Designing a nanobody against a bacterial SCP2 domain-containing protein

The target was a bacterial SCP2 domain-containing protein, with the sequence: MSELTARDVIMRMPEAFQPDKAQGVNATIQYSLTGEGGGDWYIVIAEGTCSVHEGRAEKADVTLTMDARDFVDIATGKLDAMKAFMSGKLKVSGNMMLATRLTSFFRMG

The starting nanobody, numbered sequentially along its chain, was: EVQLQASGGGLVQAGGSLRLSCAASGRTSNLFIMAWFRQAPGKEREFVTAILVRSGGTSYTDSVKGRFTISRDNAKNTVYLEMNSLKPEDTAVYYCATRELYVDSDGRQQVSPFYWGQGTQVTVSS

Computed backbone of the complex, before any changes:
Amino acid sequence: MSELTARDVIMRMPEAFQPDKAQGVNATIQYSLTGEGGGDWYIVIAEGTCSVHEGRAEKADVTLTMDARDFVDIATGKLDAMKAFMSGKLKVSGNMMLATRLTSFFRMG
Amino acid sequence: EVQLQASGGGLVQAGGSLRLSCAASGRTSNLFIMAWFRQAPGKEREFVTAILVRSGGTSYTDSVKGRFTISRDNAKNTVYLEMNSLKPEDTAVYYCATRELYVDSDGRQQVSPFYWGQGTQVTVSS
Repeated sequence: MSELTARDVIMRMPEAFQPDKAQGVNATIQYSLTGEGGGDWYIVIAEGTCSVHEGRAEKADVTLTMDARDFVDIATGKLDAMKAFMSGKLKVSGNMMLATRLTSFFRMG
Repeated sequence: EVQLQASGGGLVQAGGSLRLSCAASGRTSNLFIMAWFRQAPGKEREFVTAILVRSGGTSYTDSVKGRFTISRDNAKNTVYLEMNSLKPEDTAVYYCATRELYVDSDGRQQVSPFYWGQGTQVTVSS
């Protein structure tokens, strides 16, 4: 196992999902990952479940844009999400209040 | 537009404590996140800590975790940085910064560029 890719991470996000942290949340979150290993995926959270889909959602409540490597670093705890946001590495549009809660919905590590 | 005033810096011996304040004035109703950065001589400005204005959620860079605490007084639009167990490597000019949440002409939520305060010097002697 040489390197963890953005695809490896995002496809396993449903396994890391914490339904108790996302009570009452029904939302589509678009990940627009740039650079090497990038691509588009979206996550659907509905009624305590989480599913991942390749491509672009027709309508997303939150869109997260970042370099694919930064995404992996955030997911693995090497880069703090708030630090990435404040440094411009993570761009967020849509429902900003929901966006601030996203990291709590998923187990780190 | 929003204006930030940082204060509380000074000279302190290693192991000591300081409390920094950052007061926001002017346009303050849309503040989204408030943060502290620092810049040591010859180095680039680096992130230290931040707090979300509404939720109070916090984040810390690894080198200060457990030693520094950010807090906010919503009524005064002021954030504080309690710095404990200070080390010579904490010596820097400390800057507070903020970003606003606003609605653009299309009705979409957006986050502003950074608004920066003037720095306050923290010097930790060994």

All structures and binding outcomes described here were predicted by computer, and none was measured.

The first design carried the swap T58Y in CDR2, and its predicted affinity was essentially unchanged. Thr58 of the nanobody had only grazed the target's Met82, and tyrosine did the same. The larger ring apparently found no extra surface to cover, so the starting nanobody remained the running best.

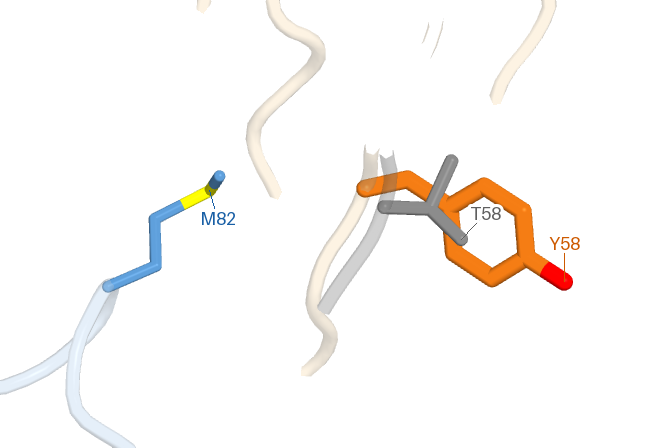
The T58Y swap is shown near target Met82, with the old side chain in gray, the new one in orange and the target in blue. Each close-up shows one of several predicted models, with close polar atoms joined by dashes; the text goes by what most predictions agree on, which may be fewer bonds.

With A50V, also in CDR2, predicted binding was weaker. The methyl group of Ala50 had rested against target Met82, but the valine variant could not be placed on the target with confidence. Valine branches close to the backbone, so one plausible explanation is that it needed more room than this site offered.

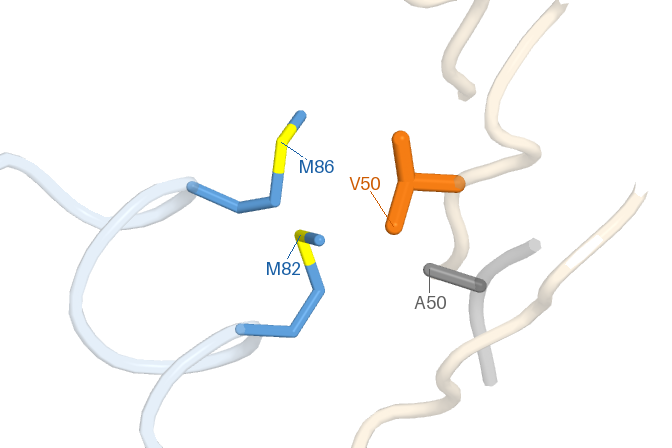
The A50V swap is shown with target Met82 and Met86.

The CDR2 swap G57M was predicted to be harmless, though it brought no advantage. Gly57 had scarcely reached target Met82, whereas the new methionine packed against it. An added contact need not improve a design, and here the cost of ordering a long, flexible side chain may have offset the packing. The swap was not kept.

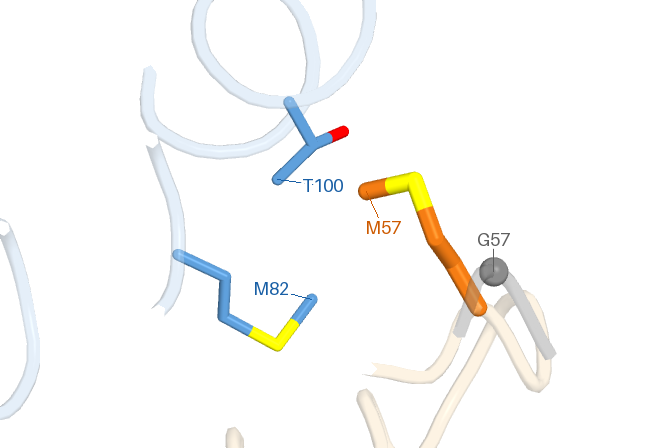
The G57M swap is shown beside target Met82 and Thr100.

A design combining L31I, G57S and L101I underperformed the running best in silico. Nanobody position 31 had no consistent contact with the target before or after, position 57 still only brushed target Met82, and Ile101 lay against target Met96 as Leu101 had. These contacts did not explain the loss, and no single swap could be blamed.

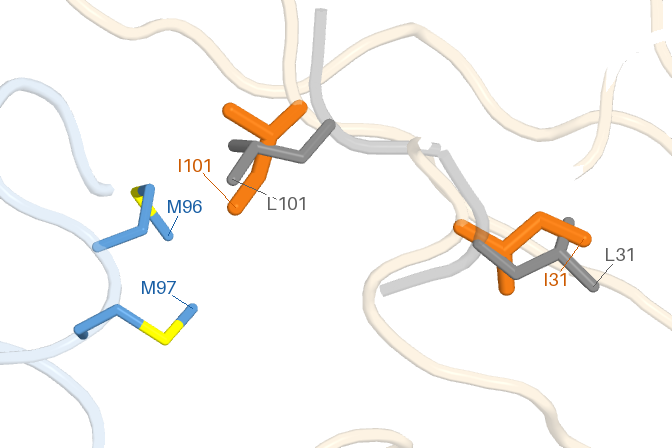
The L101I and L31I swaps are shown with target Met96 and Met97.

When I33L, R99Q and Q109E were made together, computed binding went down sharply. In the running best, Ile33 sat against target Met82, Phe85 and Met86, and Arg99 also leaned on Phe85. The nanobody's Gln109 packed against target Met96 and hydrogen-bonded to its backbone. The variant had no reliable pose to inspect. Reshaping a nonpolar contact, shortening the arginine and putting a negative charge beside a methionine could each have contributed.

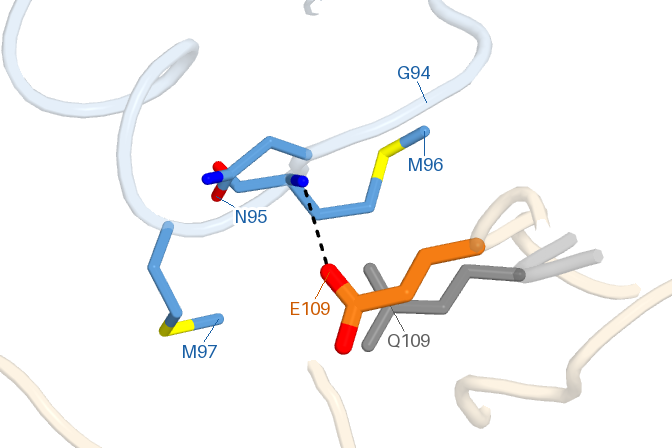
The Q109E swap is shown with target Gly94, Asn95, Met96 and Met97.

The next design joined S59E, Q109W and F114P, and predicted affinity decreased. Ser59 had formed a hydrogen bond with target Asp80 and touched Met82, while the nanobody's Gln109 and Phe114 had met target Met96 and Met86, respectively. The new arrangement was uncertain. Glutamate might have repelled Asp80, tryptophan might have been too bulky, or proline might have strained CDR3, but the design did not separate these possibilities.

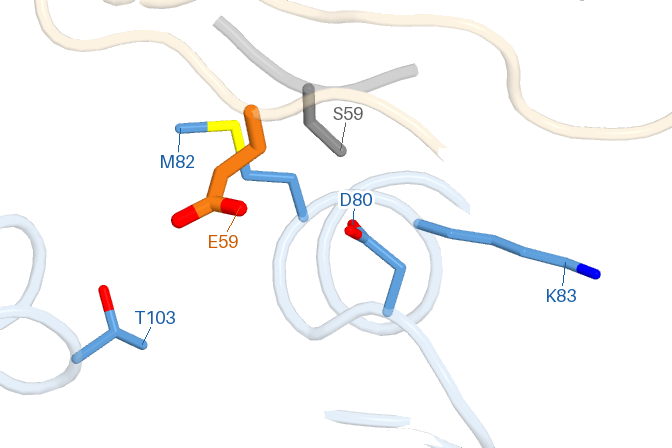
The S59E swap is shown among target Asp80, Met82, Lys83 and Thr103.

On its own, L52Y was predicted to be very harmful. Leu52 in CDR2 had fitted against target Met82 and Thr100, and no dependable binding geometry emerged with tyrosine in its place. Tyrosine is longer and flatter than leucine and ends in a polar hydroxyl group, so either shape or polarity could have been at fault.

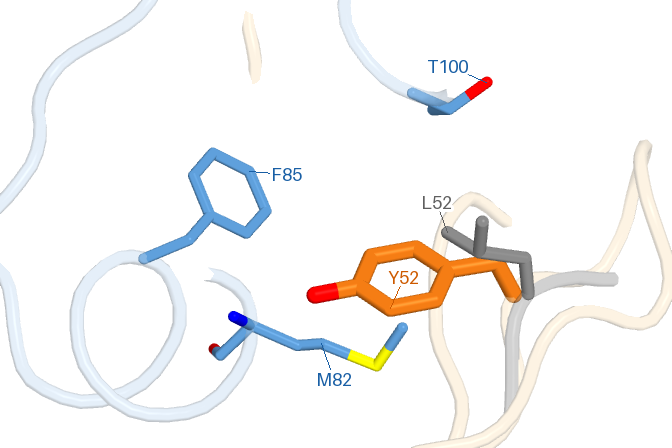
The L52Y variant is laid onto the earlier design's pose, beside target Met82, Phe85 and Thr100.

Predicted binding was also far weaker with L52F. The leucine that had contacted target Met82 and Thr100 again gave way to a ring, and again the complex could not be modelled confidently. Because phenylalanine lacks the hydroxyl group, polarity alone could not account for both results. The likelier inference was that an aromatic ring did not fit this space, and Leu52 stayed.

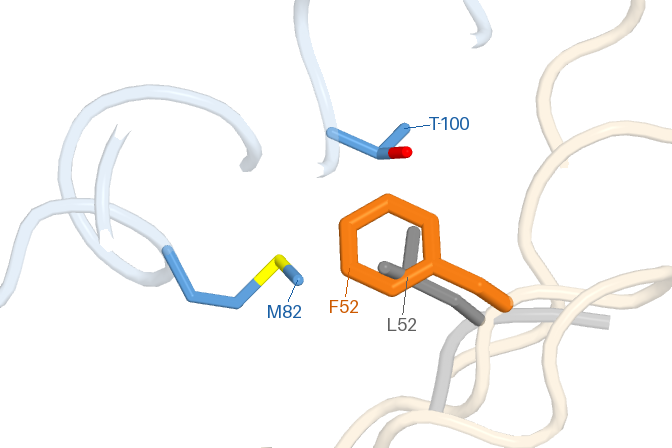
The L52F swap is shown with target Met82 and Thr100.

The I33Y design, altered in CDR1, underperformed by a wide margin in silico. Ile33 had nestled against the nonpolar cluster of Met82, Phe85 and Met86 on a target helix. The tyrosine variant's placement was too uncertain to assign contacts, but a large ring with a polar tip probably suited this cluster less well than a compact hydrocarbon side chain.

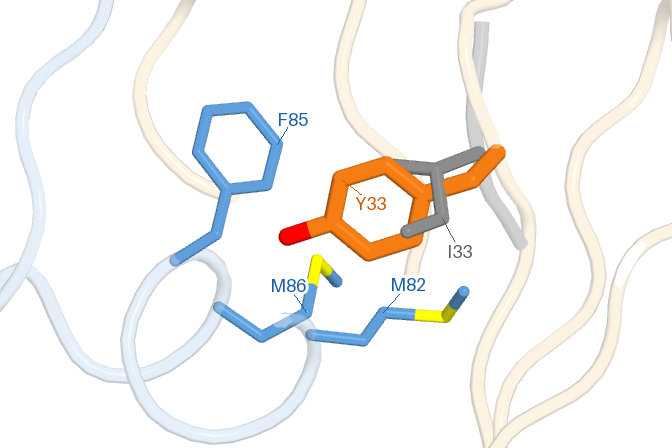
The I33Y variant is overlaid on the earlier design's pose, with target Met82, Phe85 and Met86.

Combining F32L, I33F and S59I caused a large decrease in predicted affinity. The nanobody's Phe32 had covered target Phe85, Met97 and Thr100, next to Ile33 on the helical cluster, and Ser59 had hydrogen-bonded to target Asp80. No trustworthy pose was obtained. Isoleucine cannot supply serine's side-chain hydrogen bond, and a ring at position 33 recalled I33Y, although each swap's share of the loss remained unknown.

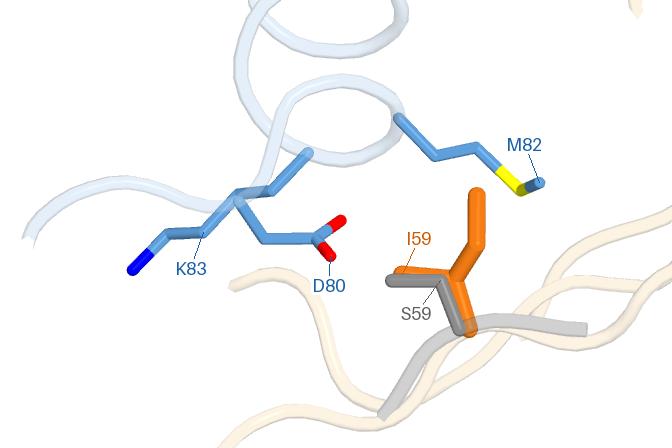
The S59I swap is shown with the variant laid onto the earlier design's pose, near target Asp80, Met82 and Lys83.

Computed binding went down with I33P as well. It was unclear whether any of the isoleucine's packing against target Met82, Phe85 and Met86 survived, since the variant's position was poorly defined. Proline is nonpolar, but it has a shorter reach and constrains the backbone. Taken with the tyrosine result, this suggested that the site depended on isoleucine's particular shape. The starting nanobody was still the running best.

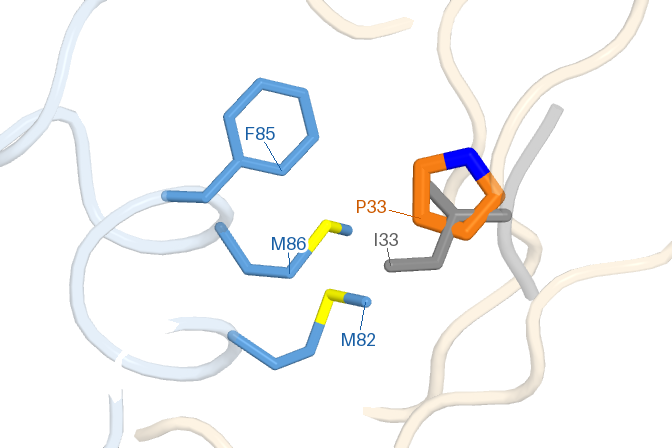
The I33P swap is shown against target Met82, Phe85 and Met86.

A design with F114L in CDR3 outperformed the starting nanobody in silico. Leucine kept the contact that phenylalanine had made with target Met86, and elsewhere in the loop the backbone of Gln109 gained a hydrogen bond to the backbone of target Gly94. The smaller side chain may have let CDR3 settle more closely while still giving the methionine a nonpolar partner. This design became the running best.

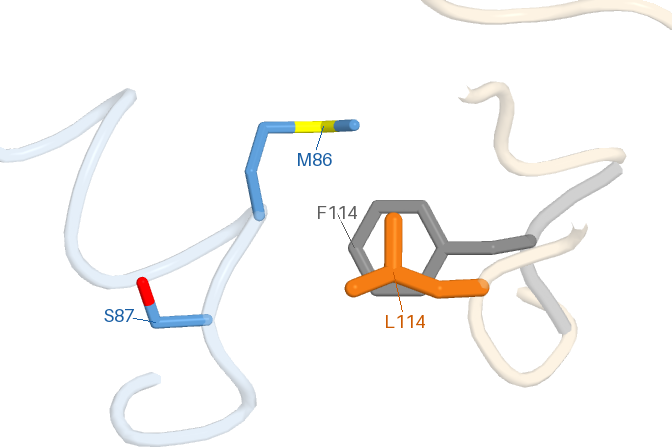
The F114L swap is shown beside target Met86 and Ser87.

Adding Q110M to it left predicted binding about the same. Gln110 in CDR3 had only skimmed target Val92 and Ser93, and methionine made no persistent contact at all. This side chain seemed to contribute little to the interface, and the swap was not carried forward.

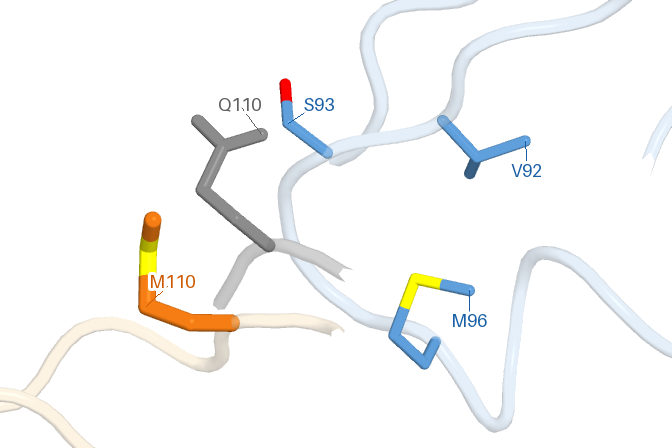
The Q110M swap is shown with target Val92, Ser93 and Met96.

The swap S59D was predicted to be harmful. Aspartate still packed against target Met82, but it replaced serine's hydrogen bond to target Asp80 with a close approach of negative charges. The nanobody's Arg54 also lost its contact with target Met97. Repulsion was a likely cause and might have applied to the earlier glutamate too, while loss of the serine hydroxyl was common to every swap tried here. Ser59 was retained.

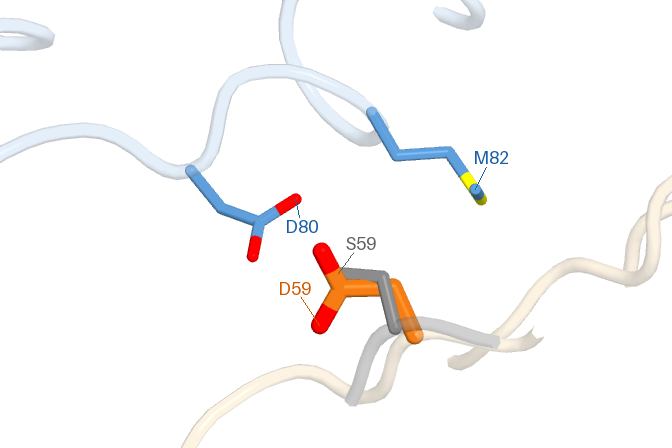
The S59D swap is shown next to target Asp80 and Met82.

Predicted affinity increased with R99M in CDR3. In the running best, Arg99 had packed against target Phe85 and Met86 and hydrogen-bonded to the Phe85 backbone, whereas methionine kept only the Phe85 packing. Elsewhere, the nanobody's Phe32 and Leu101 gained contacts with target Met97, Phe32 left Phe85, and the backbone bond between nanobody Gln109 and target Gly94 disappeared. An uncharged side chain may have suited these nonpolar surroundings, but the mixed changes offered no clear explanation. The running best now carried Met99 and Leu114.

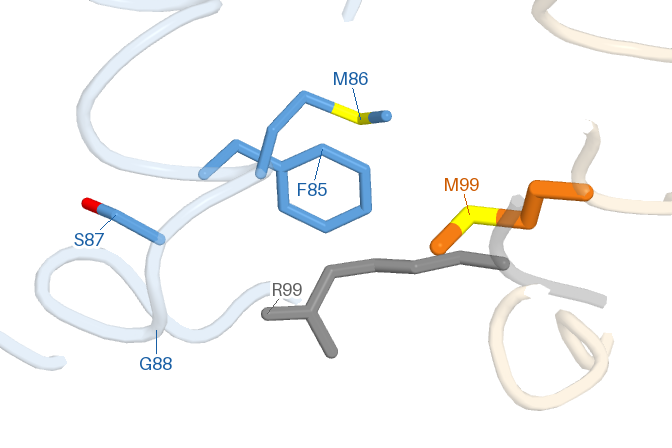
The R99M swap is shown with target Phe85, Met86, Ser87 and Gly88.

The next design combined the reversion M99R with V111P and L114V, and predicted binding was much stronger. Arg99 regained its hydrogen bond to the target's Phe85 backbone and its contact with Met86. Where Val111 had lain against target Met96, Pro111 lay against Phe85, and Val114 preserved the contact with Met86. The nanobody's Phe32 returned to target Phe85, its Ala35 reached Met86, and its Arg108 formed a hydrogen bond to the backbone of target Ala60. In exchange, nanobody Phe47 and Leu101 lost their contacts with target Met86 and Met97, respectively.

Proline may have stiffened CDR3 in a favorable shape, with the smaller valine allowing a closer approach, but no swap was isolated in this setting. The result did show that the earlier gain from methionine had not ruled out arginine at position 99. All three swaps passed into the running best.

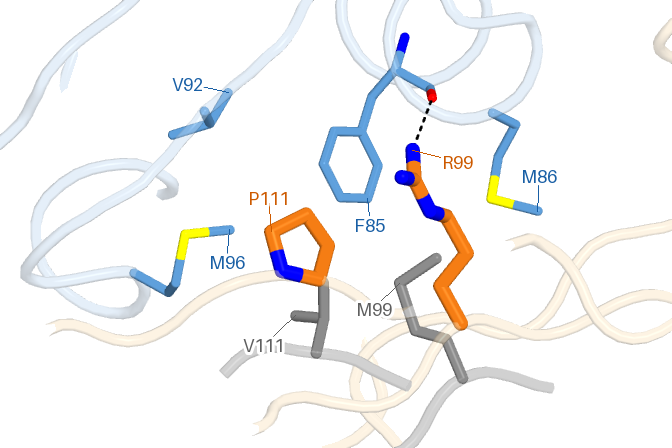
The M99R and V111P swaps are shown with target Phe85, Met86, Val92 and Met96.

With A35D in CDR1, computed binding went down steeply. Ala35 had packed against target Met86, but aspartate hardly touched it, and the nanobody shifted on the target. Its Phe32 lost target Thr100, its Phe37 lost Met86, and its Arg99 lost the hydrogen bond to the Phe85 backbone. New contacts did not compensate: nanobody Phe47 and Leu101 met target Met86 and Phe85, respectively, and the backbone of nanobody Tyr60 hydrogen-bonded to target Lys83. The cost of burying a charge beside methionine probably drove the shift, and the swap was dropped.

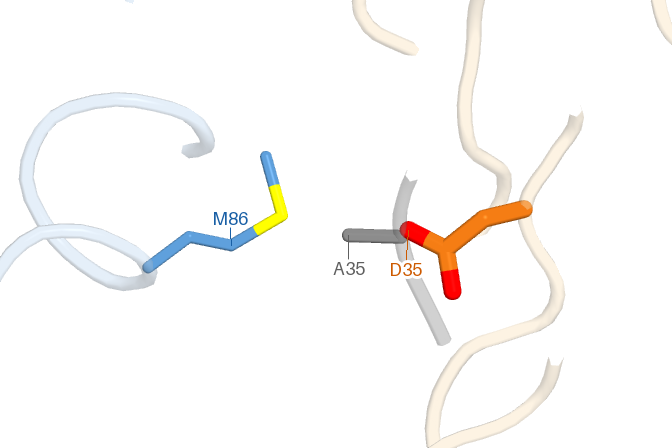
The A35D swap is shown beside target Met86.

The best design overall was therefore the one produced by M99R, V111P and L114V. Because position 99 had returned to arginine, it differed from the starting nanobody only by V111P and F114V. Its predicted binding was far stronger than at the start, and its interface was modelled with confidence.

Its sequence was: EVQLQASGGGLVQAGGSLRLSCAASGRTSNLFIMAWFRQAPGKEREFVTAILVRSGGTSYTDSVKGRFTISRDNAKNTVYLEMNSLKPEDTAVYYCATRELYVDSDGRQQPSPVYWGQGTQVTVSS

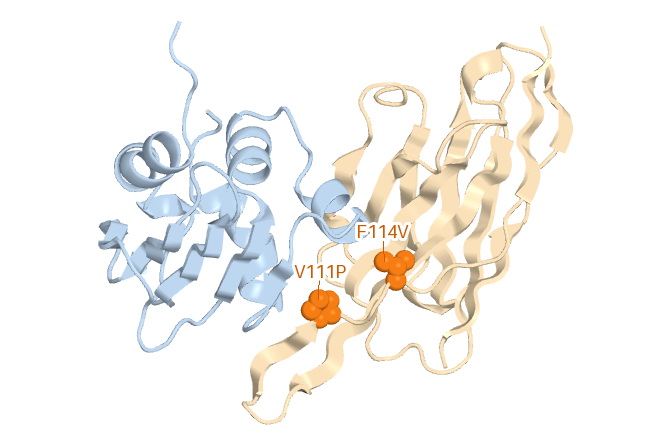
The whole final complex is shown with the target in pale blue, the nanobody in pale orange and the side chains that differ from the start as orange spheres.

Taken together, the predictions favored a binder that closely fitted the target's nonpolar surface of Met82, Phe85, Met86, Met96 and Met97. On the nanobody, this meant branched aliphatic side chains at Ile33 and Leu52, small ones at Ala35 and Ala50, and a small hydrogen-bond donor, Ser59, facing target Asp80. The nanobody's aromatic Phe32, Phe37 and Phe47, along with Arg54 and Leu101, supplied further packing. In CDR3, the favored combination placed Pro111 against target Phe85 and a compact aliphatic residue at position 114 against target Met86. Hydrogen bonds also anchored this loop, running from Arg99 to the target's Phe85 backbone, from Arg108 to target Thr63 and the backbones of Ala60 and Ser93, and from Gln109 to the target backbone at Gly94 and Met96.

The predictions argued against aromatic rings at nanobody positions 33 and 52, proline at 33, the extra bulk of valine at 50, and negative charge at 35 or 59. The single swaps at positions 57, 58 and 110 made little difference. What the predictions favored was preserving the fit of CDR1 and CDR2 while refining CDR3 with compact nonpolar side chains.